# Shaping a minibinder against a NUDIX hydrolase

The starting design is a 68-residue minibinder with three helices, set against a NUDIX hydrolase from *Exiguobacterium*.

Target sequence: MKQWIGSAALCMNEEKKVLFVKNRDVQQWSLPSGGLEEGETPEQCCQREVFEETGYRISINQRLHIKRAIISSYQVETHYFLATCDERMATATIDSDIDEVNWWSIHEIERLELAFPEDLELIKRWSV

Starting binder: GEEERRRRQRRTFRALSDEIKALAAAGASAEDLAAQFDRSMGEFSDQLSPNYIRFYVHLVYQFVKAKQ

The two are predicted to dock like this:
């Protein structure tokens, strides 16, 4: 079984906008997300990936969902966390795999080309 | 170099993605889509980064799940 395990963050601001990143390679938007490194918990992975991709530090509130996609001998497992964005570091390094960072409202997200279109329903459920 | 390798991986991923989308649009069954995934990974997995494999697995999984 080939396995990928990672984390994604649902961060919402006071304007009810959600933090998204545009992946350079696929040119599609997703929640900030990435794979576990050795020795990390999913929570630690979530915090690291959001910081690396967007420059925001986050506080994890709770895990919302574990999404699994299984085809043949491959499994992708993603832990989704509700998080609060703290302060953005002005000099934070942007991951070279990230083309753009933006805050989108739910209405705007429905128009985006999403890398994981199934995430829209999760976002809607928790963003009210 | 590194940039050329990224371009080749991206091209491979796009080709595999387009193939699955075309099969799904043509009415391929969940079994047919999974079989195509197996063939593609058998031939191309060494040419794809973990992130591209992540994206491809998710794409195929969505089409397979929709058929079941």
């Amino acid at each position: 079984m080939k396995q990928w395990i990672g984390s994604a963050a649902l961060c919402m601001n006071e304007e009810k906008k959600v933090l998204f990143v545009k992946n350079r390679d696929v040119q599609q938007w997703s929640l900030p997300s990435g794979g576990l490194e050795e020795g990390e918990t999913p929570e630690q992975c979530c915090q690291r990936e959001v910081f690396e991709e967007t420059g925001y530090r986050i506080s994890i509130n709770q895990r919302l969902h574990i999404k699994r996609a299984i085809i043949s001998s491959y499994q992708v497992e993603t832990h989704y966390f509700l998080a609060t964005c703290d302060e953005r570091m002005a000099t934070a390094t942007i991951d070279s795999d990230i083309d753009e960072v933006n805050w989108w409202s739910i209405h705007e997200i429905e128009r985006l080309e999403l890398a994981f279109p199934e995430d829209l329903e999760l976002i809607k459920r928790w963003s009210v | 170099g590194e940039e050329e390798r990224r371009r080749r991986q991206r091209r491979t991923f796009r080709a595999l993605s387009d193939e699955i989308k075309a099969l799904a649009a043509a009415g391929a069954s969940a079994e047919d889509l999974a079989a195509q995934f197996d063939r593609s990974m058998g031939e191309f997995s060494d040419q794809l980064s973990p992130n591209y494999i992540r994206f491809y697995v998710h794409l195929v999984y969505q089409f397979v799940k929709a058929k079941q």

Helix 3 supplies most of the interface, laying R54, F55, V57 and H58 across a surface that includes target V76 and F116. Helix 2 rests against target I71, S72 and Y74, while helix 1 reaches the acidic target loop residues D25 and D97.

All structures and binding outcomes here come from computational prediction, not from measurement. Each step mutates the best design so far, the incumbent, and is compared with it.

## Step 1: F37L+M41V+R54A

In helix 2, F37 touches target I71, S72 and Y74, and M41 also meets Y74. In helix 3, R54 lies against target W4, V76 and F116 and hydrogen-bonds to S33.

The variant ranks far lower and has no reliable pose. Shrinking three interface side chains together probably removes too much support.

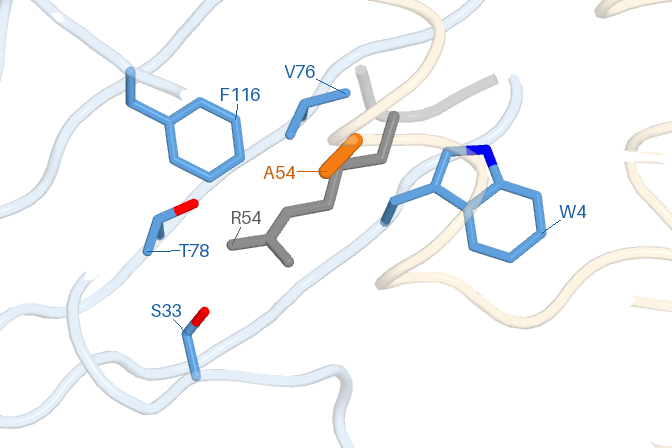
R54A near target W4, S33 and F116, with the old side chain gray, the new one orange and target residues blue. These views use one predicted model apiece and draw its polar contacts as dashes; the discussion ignores those that don't recur across predictions.

## Step 2: S45F+R54P

Phenylalanine replaces S45, which grazes target Y74 from helix 2, and proline replaces R54, the partner of target S33.

The predicted effect is strongly negative. F45 only brushes the target, and P54 retains just target W4. Proline lacks arginine's reach and may also distort helix 3.

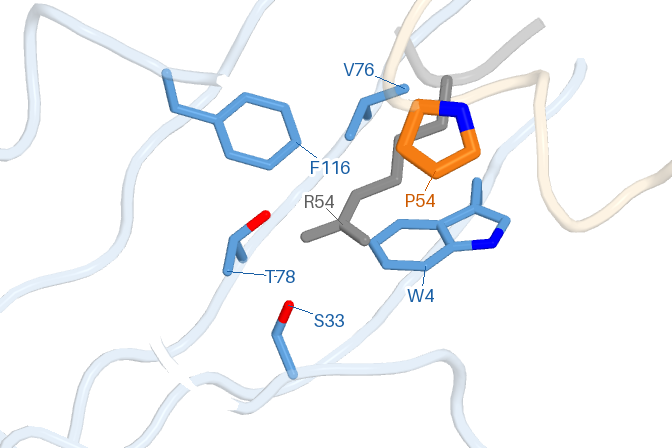
R54P among target W4, S33, V76 and F116.

## Step 3: R6K+R14W+P50W

In helix 1, R6 forms a salt bridge with target D97 and R14 skims D25. P50, in the loop before helix 3, hardly reaches target W4.

These mutations are expected to help, and the variant becomes the incumbent. The pose shifts, with W50 settling among target W4, I5, G6, S33, G34, G35, V76 and T78 and hydrogen-bonding to the W4 backbone. K6 pairs with target D95 and D97, and W14 covers target D25. The glycine-rich strands plausibly leave room for a broad ring, although W50's share of the gain is not isolated.

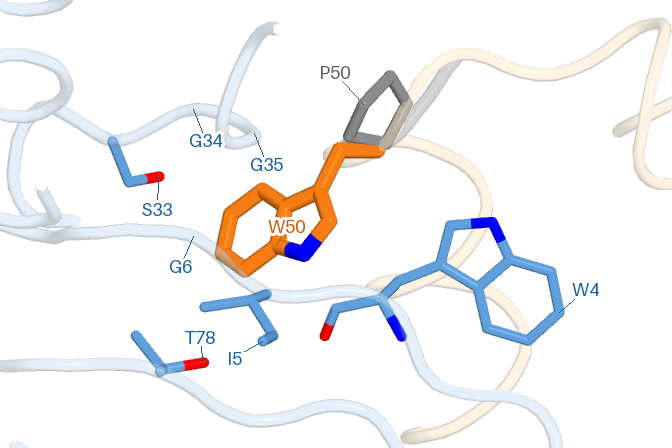
P50W near target W4, G6, G34 and G35, with the old binder laid onto the new pose.

## Step 4: T12V+W50F+F55D

T12 in helix 1 has no lasting target contact, and W50 fills the glycine-lined pocket. F55 in helix 3 sits against target N23, V26, A115 and F116.

The variant is predicted to bind worse. V12 stays off the target and F50 keeps much of the pocket, but D55 merely grazes target F116. Putting a charge on this largely nonpolar patch is the likeliest cost.

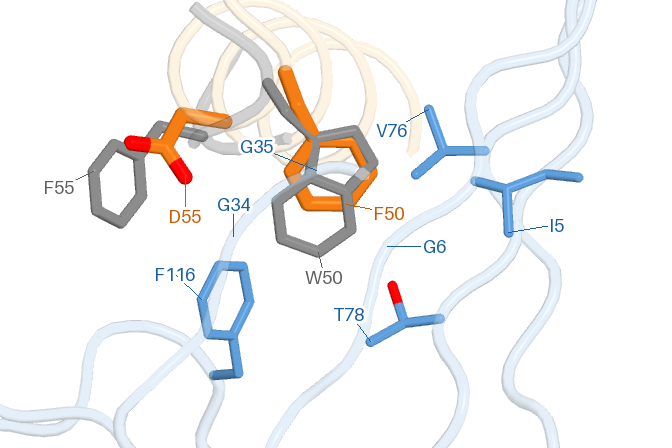
W50F and F55D with target G6, G34, V76 and F116.

## Step 5: D38L+Y52N+V60L

D38 in helix 2 hydrogen-bonds to target S72. In helix 3, Y52 hydrogen-bonds to target N23 and D25, and V60 touches target I71.

The combination is predicted to be strongly deleterious. Leucine cannot keep aspartate's hydrogen bond, but no dependable pose emerges, so the cause remains open.

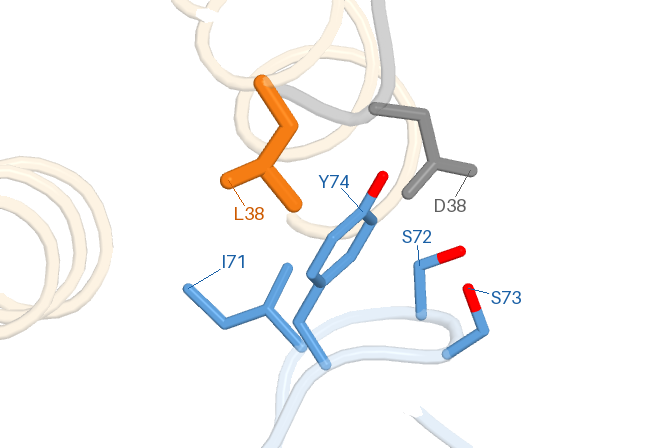
D38L near target I71, S72 and Y74, with the variant laid onto the earlier pose.

## Step 6: D38R+F55A+H58N

D38 bonds to target S72, while F55 spans target N23, V26, A115 and F116. One turn along helix 3, H58 touches target F116 and hydrogen-bonds to the A115 backbone.

This set is expected to hurt badly. R38 preserves the bond to target S72, but A55 reaches only target F116 and N58 makes glancing contacts. Losing both rings probably leaves that region poorly covered.

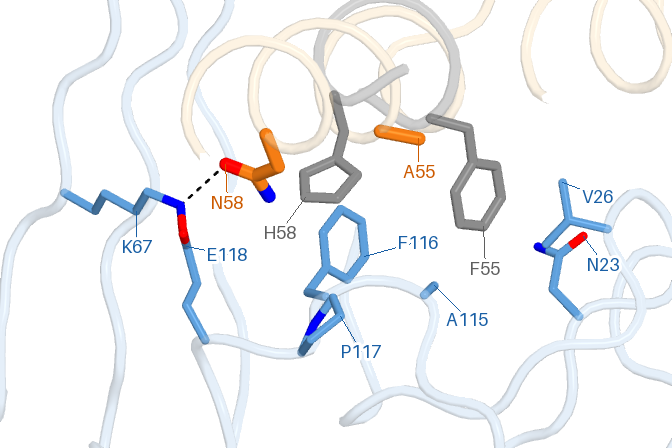
F55A and H58N beside target V26, A115 and F116.

## Step 7: F13M+N51Q+F55W

F13 in helix 1 shares target V26 with F55. N51, at the start of helix 3, hydrogen-bonds to target S33 and E53.

The result ranks far lower. M13 loses steady contact, Q51 keeps target S33 but not E53, and W55 holds only target V26. The site around binder position 55 may need phenylalanine's particular shape more than extra bulk.

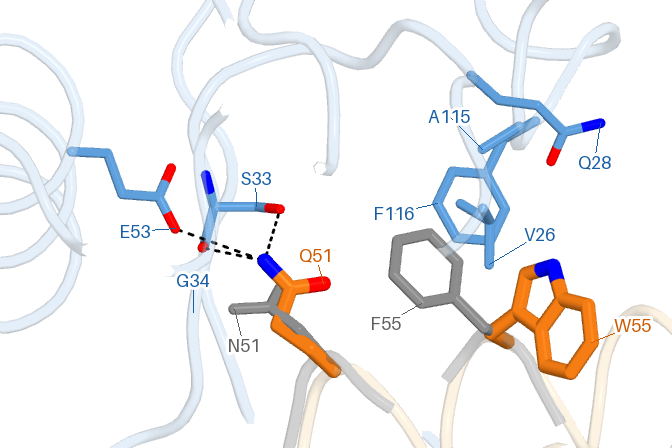
F55W and N51Q with target V26, S33, E53 and F116.

## Step 8: Q9F+F37V+R54L

Q9 in helix 1 brushes target D97, and F37 rests on target I71 and Y74. R54 now hydrogen-bonds to target S33 and Y80 while lying along V76 and F116.

Predicted binding is much worse, and the binder cannot be placed with confidence. Lost ring packing and lost hydrogen bonds are both plausible causes.

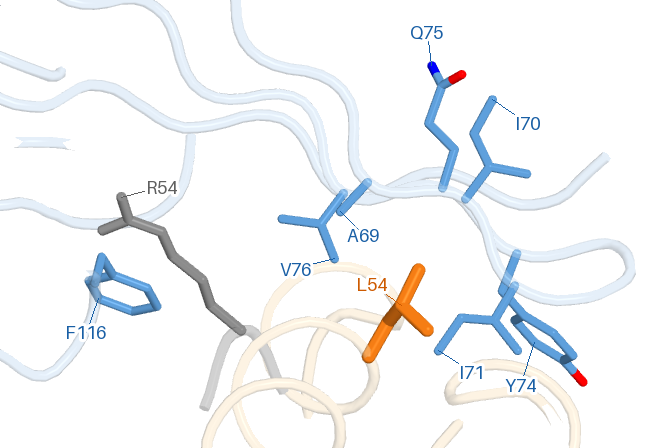
R54L near target Y74, V76 and F116, with the variant laid onto the earlier pose.

## Step 9: Y52H+H58Y

Two rings trade places in helix 3. Y52 contacts target N23, D25 and D97, and H58 meets target F116 and the A115 backbone.

The predicted effect is negative. H52 keeps only a hydrogen bond to target D25, and Y58 touches target F116 without the backbone bond. W50 also loses some pocket contacts, suggesting that the disturbance spreads.

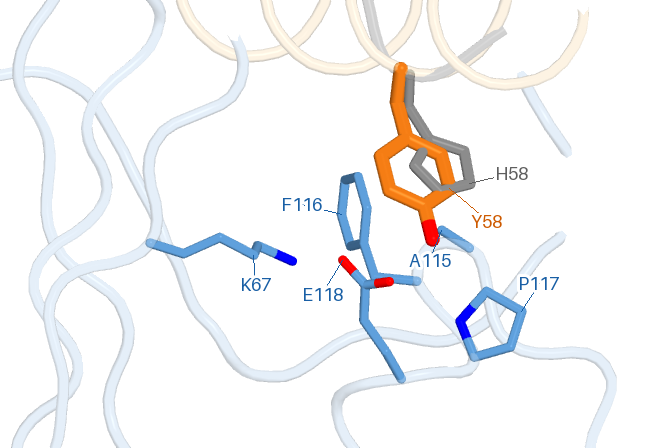
H58Y beside target K67, A115, F116 and E118.

## Step 10: A34V+Y61Q

Both positions face target I71. A34 scarcely reaches it from helix 2, while Y61 leans on it from helix 3.

The pair is predicted to be beneficial and is carried forward. V34 now presses against target I71, and Q61 contacts target A69 and I71 and hydrogen-bonds to the I70 backbone. Valine adds nonpolar surface and glutamine's amide suits an exposed strand backbone, so either could explain the gain.

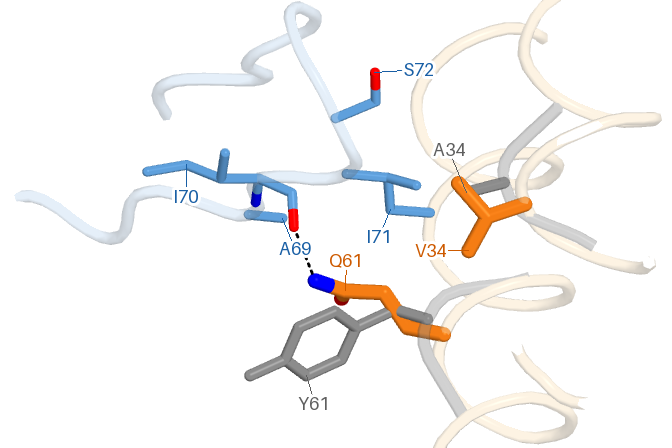
Y61Q and A34V around target A69, I70 and I71.

## Step 11: W14Q+W50F+Q61L

W14 touches and hydrogen-bonds to target D25, W50 occupies the pocket, and Q61 bonds to the target I70 backbone.

Together the mutations are predicted to be neutral, so the incumbent stays. Q14 skims target D25, L61 keeps only target I71, and F50 retains nearly all the pocket contacts. Phenylalanine seems an adequate filler here, and new contacts between R54 and target T78 may offset the losses.

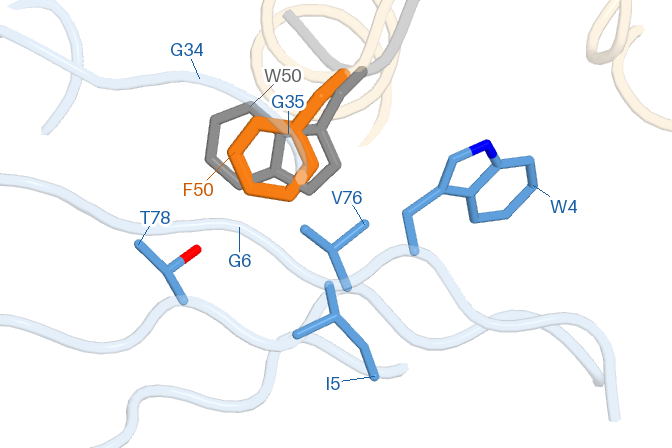
W50F among target W4, G6, G34 and T78.

## Step 12: R10D+F37W+R54M

R10 in helix 1 touches target D25, close to the like-charged target R24. F37 covers target I71 and Y74, and R54 bonds to target S33 and Y80 near the positive K67.

This variant ranks lower. D10 gains a salt bridge to target R24 but approaches the acidic D25 and D97. W37 keeps the same partners, while M54 packs without hydrogen bonds. The new repulsion and missing bonds probably outweigh the salt bridge.

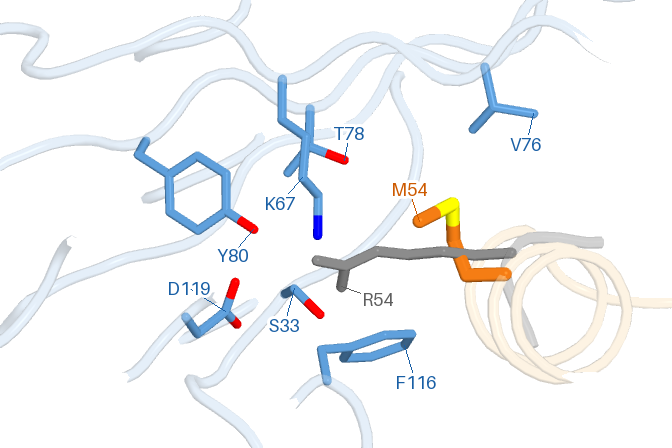
R54M with target S33, K67, Y80 and F116.

## Step 13: W14R+Y52Q+F63L

W14 and Y52 each touch and hydrogen-bond to target D25. F63 in helix 3 makes no steady contact.

The variant is predicted to bind better and becomes the incumbent, with the starting arginine back at position 14. Q52 keeps both interactions with target D25, while R14 and L63 have no lasting partners. Elsewhere, W50 bonds to the target I5 backbone, R54 bonds to target T78, and F13 reaches target D25. The mutated residues' own contacts do not explain the gain, which may reflect a subtle reseating.

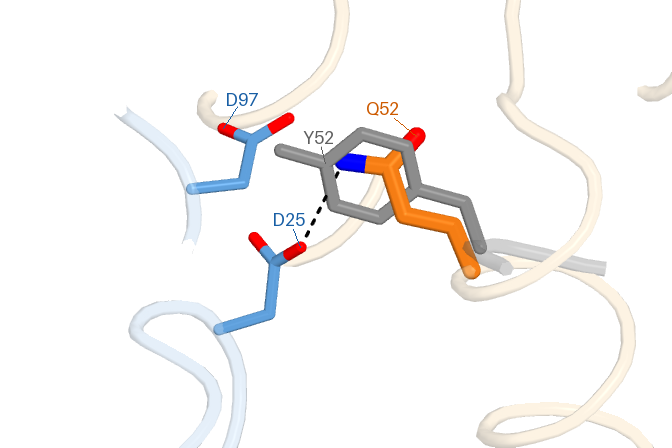
Y52Q beside target D25 and D97.

## Step 14: F13R+R54I

F13 lies against target D25 and V26, and R54 hydrogen-bonds to target S33, T78 and Y80.

The two mutations are expected to hurt. R13 trades its packing for a salt bridge with target D25. I54 still meets target V76 and F116, but the hydrogen bonds disappear, as do those from N51 to target S33. Nonpolar contact alone appears insufficient here.

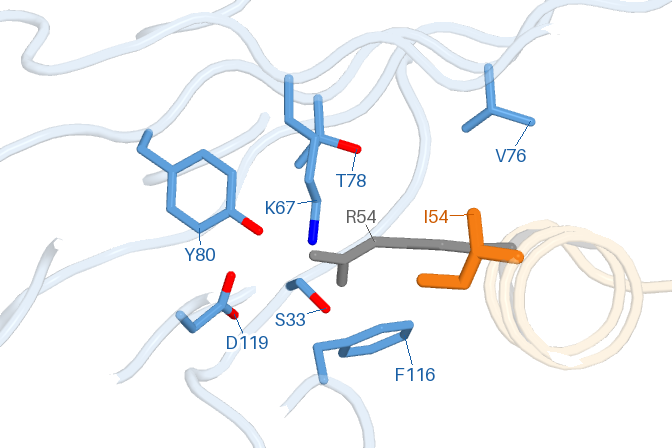
R54I among target S33, V76, T78 and Y80.

## Step 15: R10Y+W50N+I53M

R10 now touches target R24 and pairs with D97. W50 fills the pocket, and I53 in helix 3 rests on target W4.

The predicted effect is sharply negative. Y10 moves to target D25 and M53 to target Y74, while N50 makes only a backbone hydrogen bond to target W4. The emptied pocket is the most likely cause.

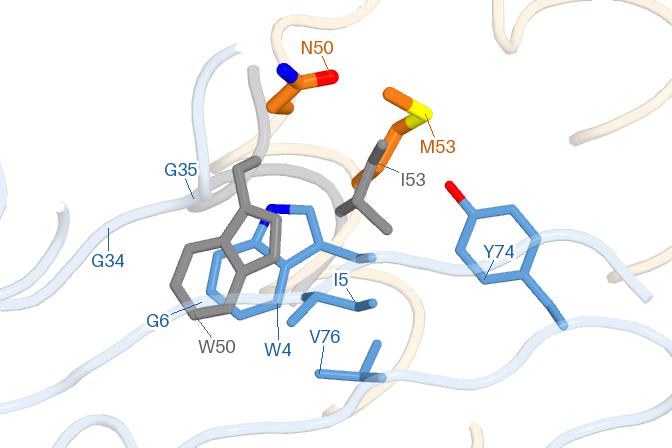
W50N and I53M with target W4, G34 and Y74.

## Step 16: R10Y+I53V+R54F

Tyrosine again replaces R10, the partner of target D97, and valine shortens I53 beside target W4. Phenylalanine takes R54's place by target S33, T78 and Y80.

This combination ranks lower. Y10 touches target D25 without a salt bridge, V53 keeps target W4, and F54 meets target K67, V76 and F116. Since packing largely survives, the lost polar interactions are the probable cost.

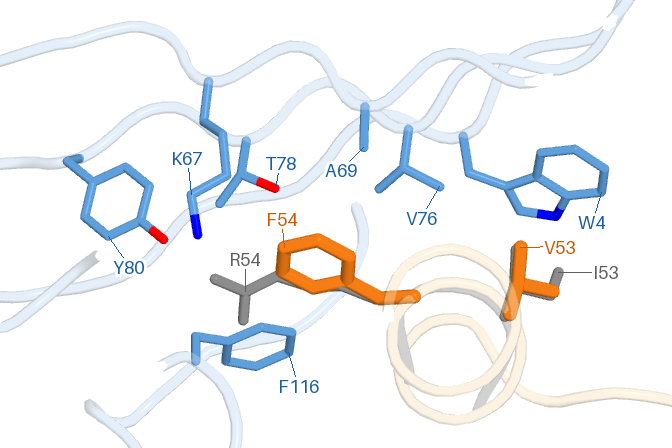
R54F and I53V near target W4, K67, V76 and F116.

## Step 17: F13R+F37V+W50Q

Three aromatic residues change: F13 on target D25 and V26, F37 on target I71 and Y74, and W50 in the pocket.

The variant is predicted to bind far worse and has no trustworthy pose. Stripping rings from three separate patches may leave too little to hold the binder in place.

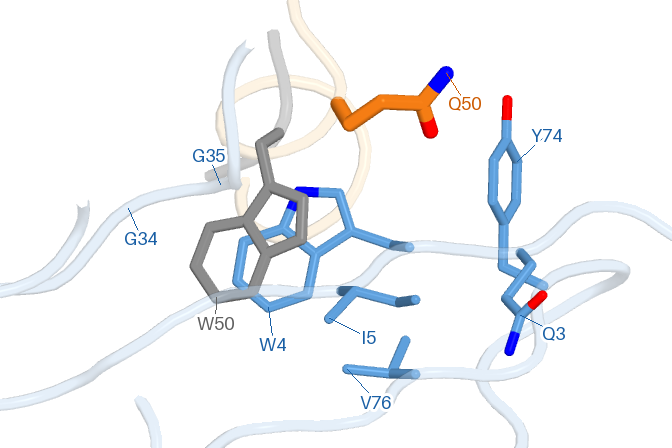
W50Q with target W4, I5, G34 and G35.

## Step 18: R7E+R14Q+V57T

R7 and R14 in helix 1 have no steady target partners. V57 in helix 3 nestles among target A69, I71 and V76.

The variant ranks about level with the incumbent and is not kept. E7 stays clear of the target, Q14 grazes target D25, and T57 retains valine's partners, probably because the two side chains share a branched shape.

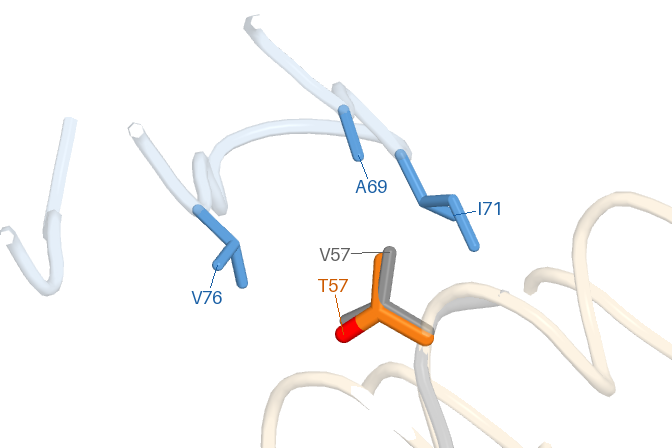
V57T against target A69, I71 and V76.

## Step 19: F37I+V57A

F37 covers target I71 and Y74 from helix 2, while V57 meets target A69, I71 and V76 from helix 3.

The pair is predicted to be deleterious. I37 has no steady contact, A57 keeps only target V76, and V34 also lets go of target I71. The smaller side chains seem unable to enclose that isoleucine.

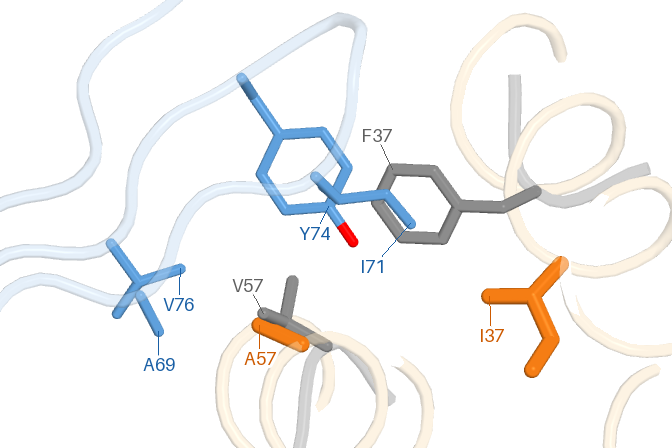
V57A and F37I with target A69, I71, Y74 and V76.

## The final design: R6K+A34V+P50W+Y52Q+Y61Q+F63L

The incumbent from step 13 is the best overall. It ranks far higher than the start, and its predicted interface is confident.

Final binder: GEEERKRRQRRTFRALSDEIKALAAAGASAEDLVAQFDRSMGEFSDQLSWNQIRFYVHLVQQLVKAKQ

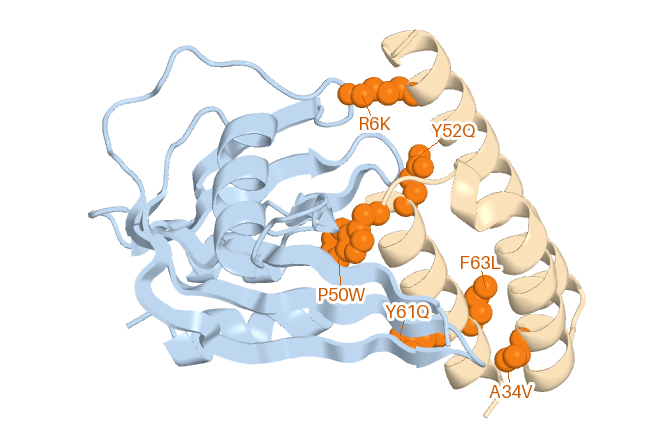
The whole final complex, with the target pale blue, the binder pale orange and side chains that differ from the start as orange spheres.

## What this target wants from a binder

Every step combines mutations, so preferences at single positions are inferences.

At the center, the predictions favor an aromatic ring at binder position 50, in the pocket around target G6, G34 and G35. Tryptophan fits and phenylalanine can be tolerated. Position 54 favors arginine, whose stem lies along target V76 and F116 and which hydrogen-bonds to S33, T78 and Y80. Every variant replacing it ranks lower. Nearby, the favored residues are N51 for target S33, F55 for target V26 and F116, and H58 for the target A115 backbone.

Around target I71, the predictions favor a nonpolar cluster of V34, F37, V60 and a valine-shaped residue at 57, with D38 and Q61 adding hydrogen bonds. Facing the acidic target loops, they favor positive residues at 6 and 10, phenylalanine at 13 and a hydrogen-bonding glutamine at 52. Positions 7 and 14 appear more forgiving.

The changes to avoid, as modelled, are amide side chains at 50, nonpolar replacements at 54, charged, tiny or oversized residues at 55, and loss of the rings at 13 and 37.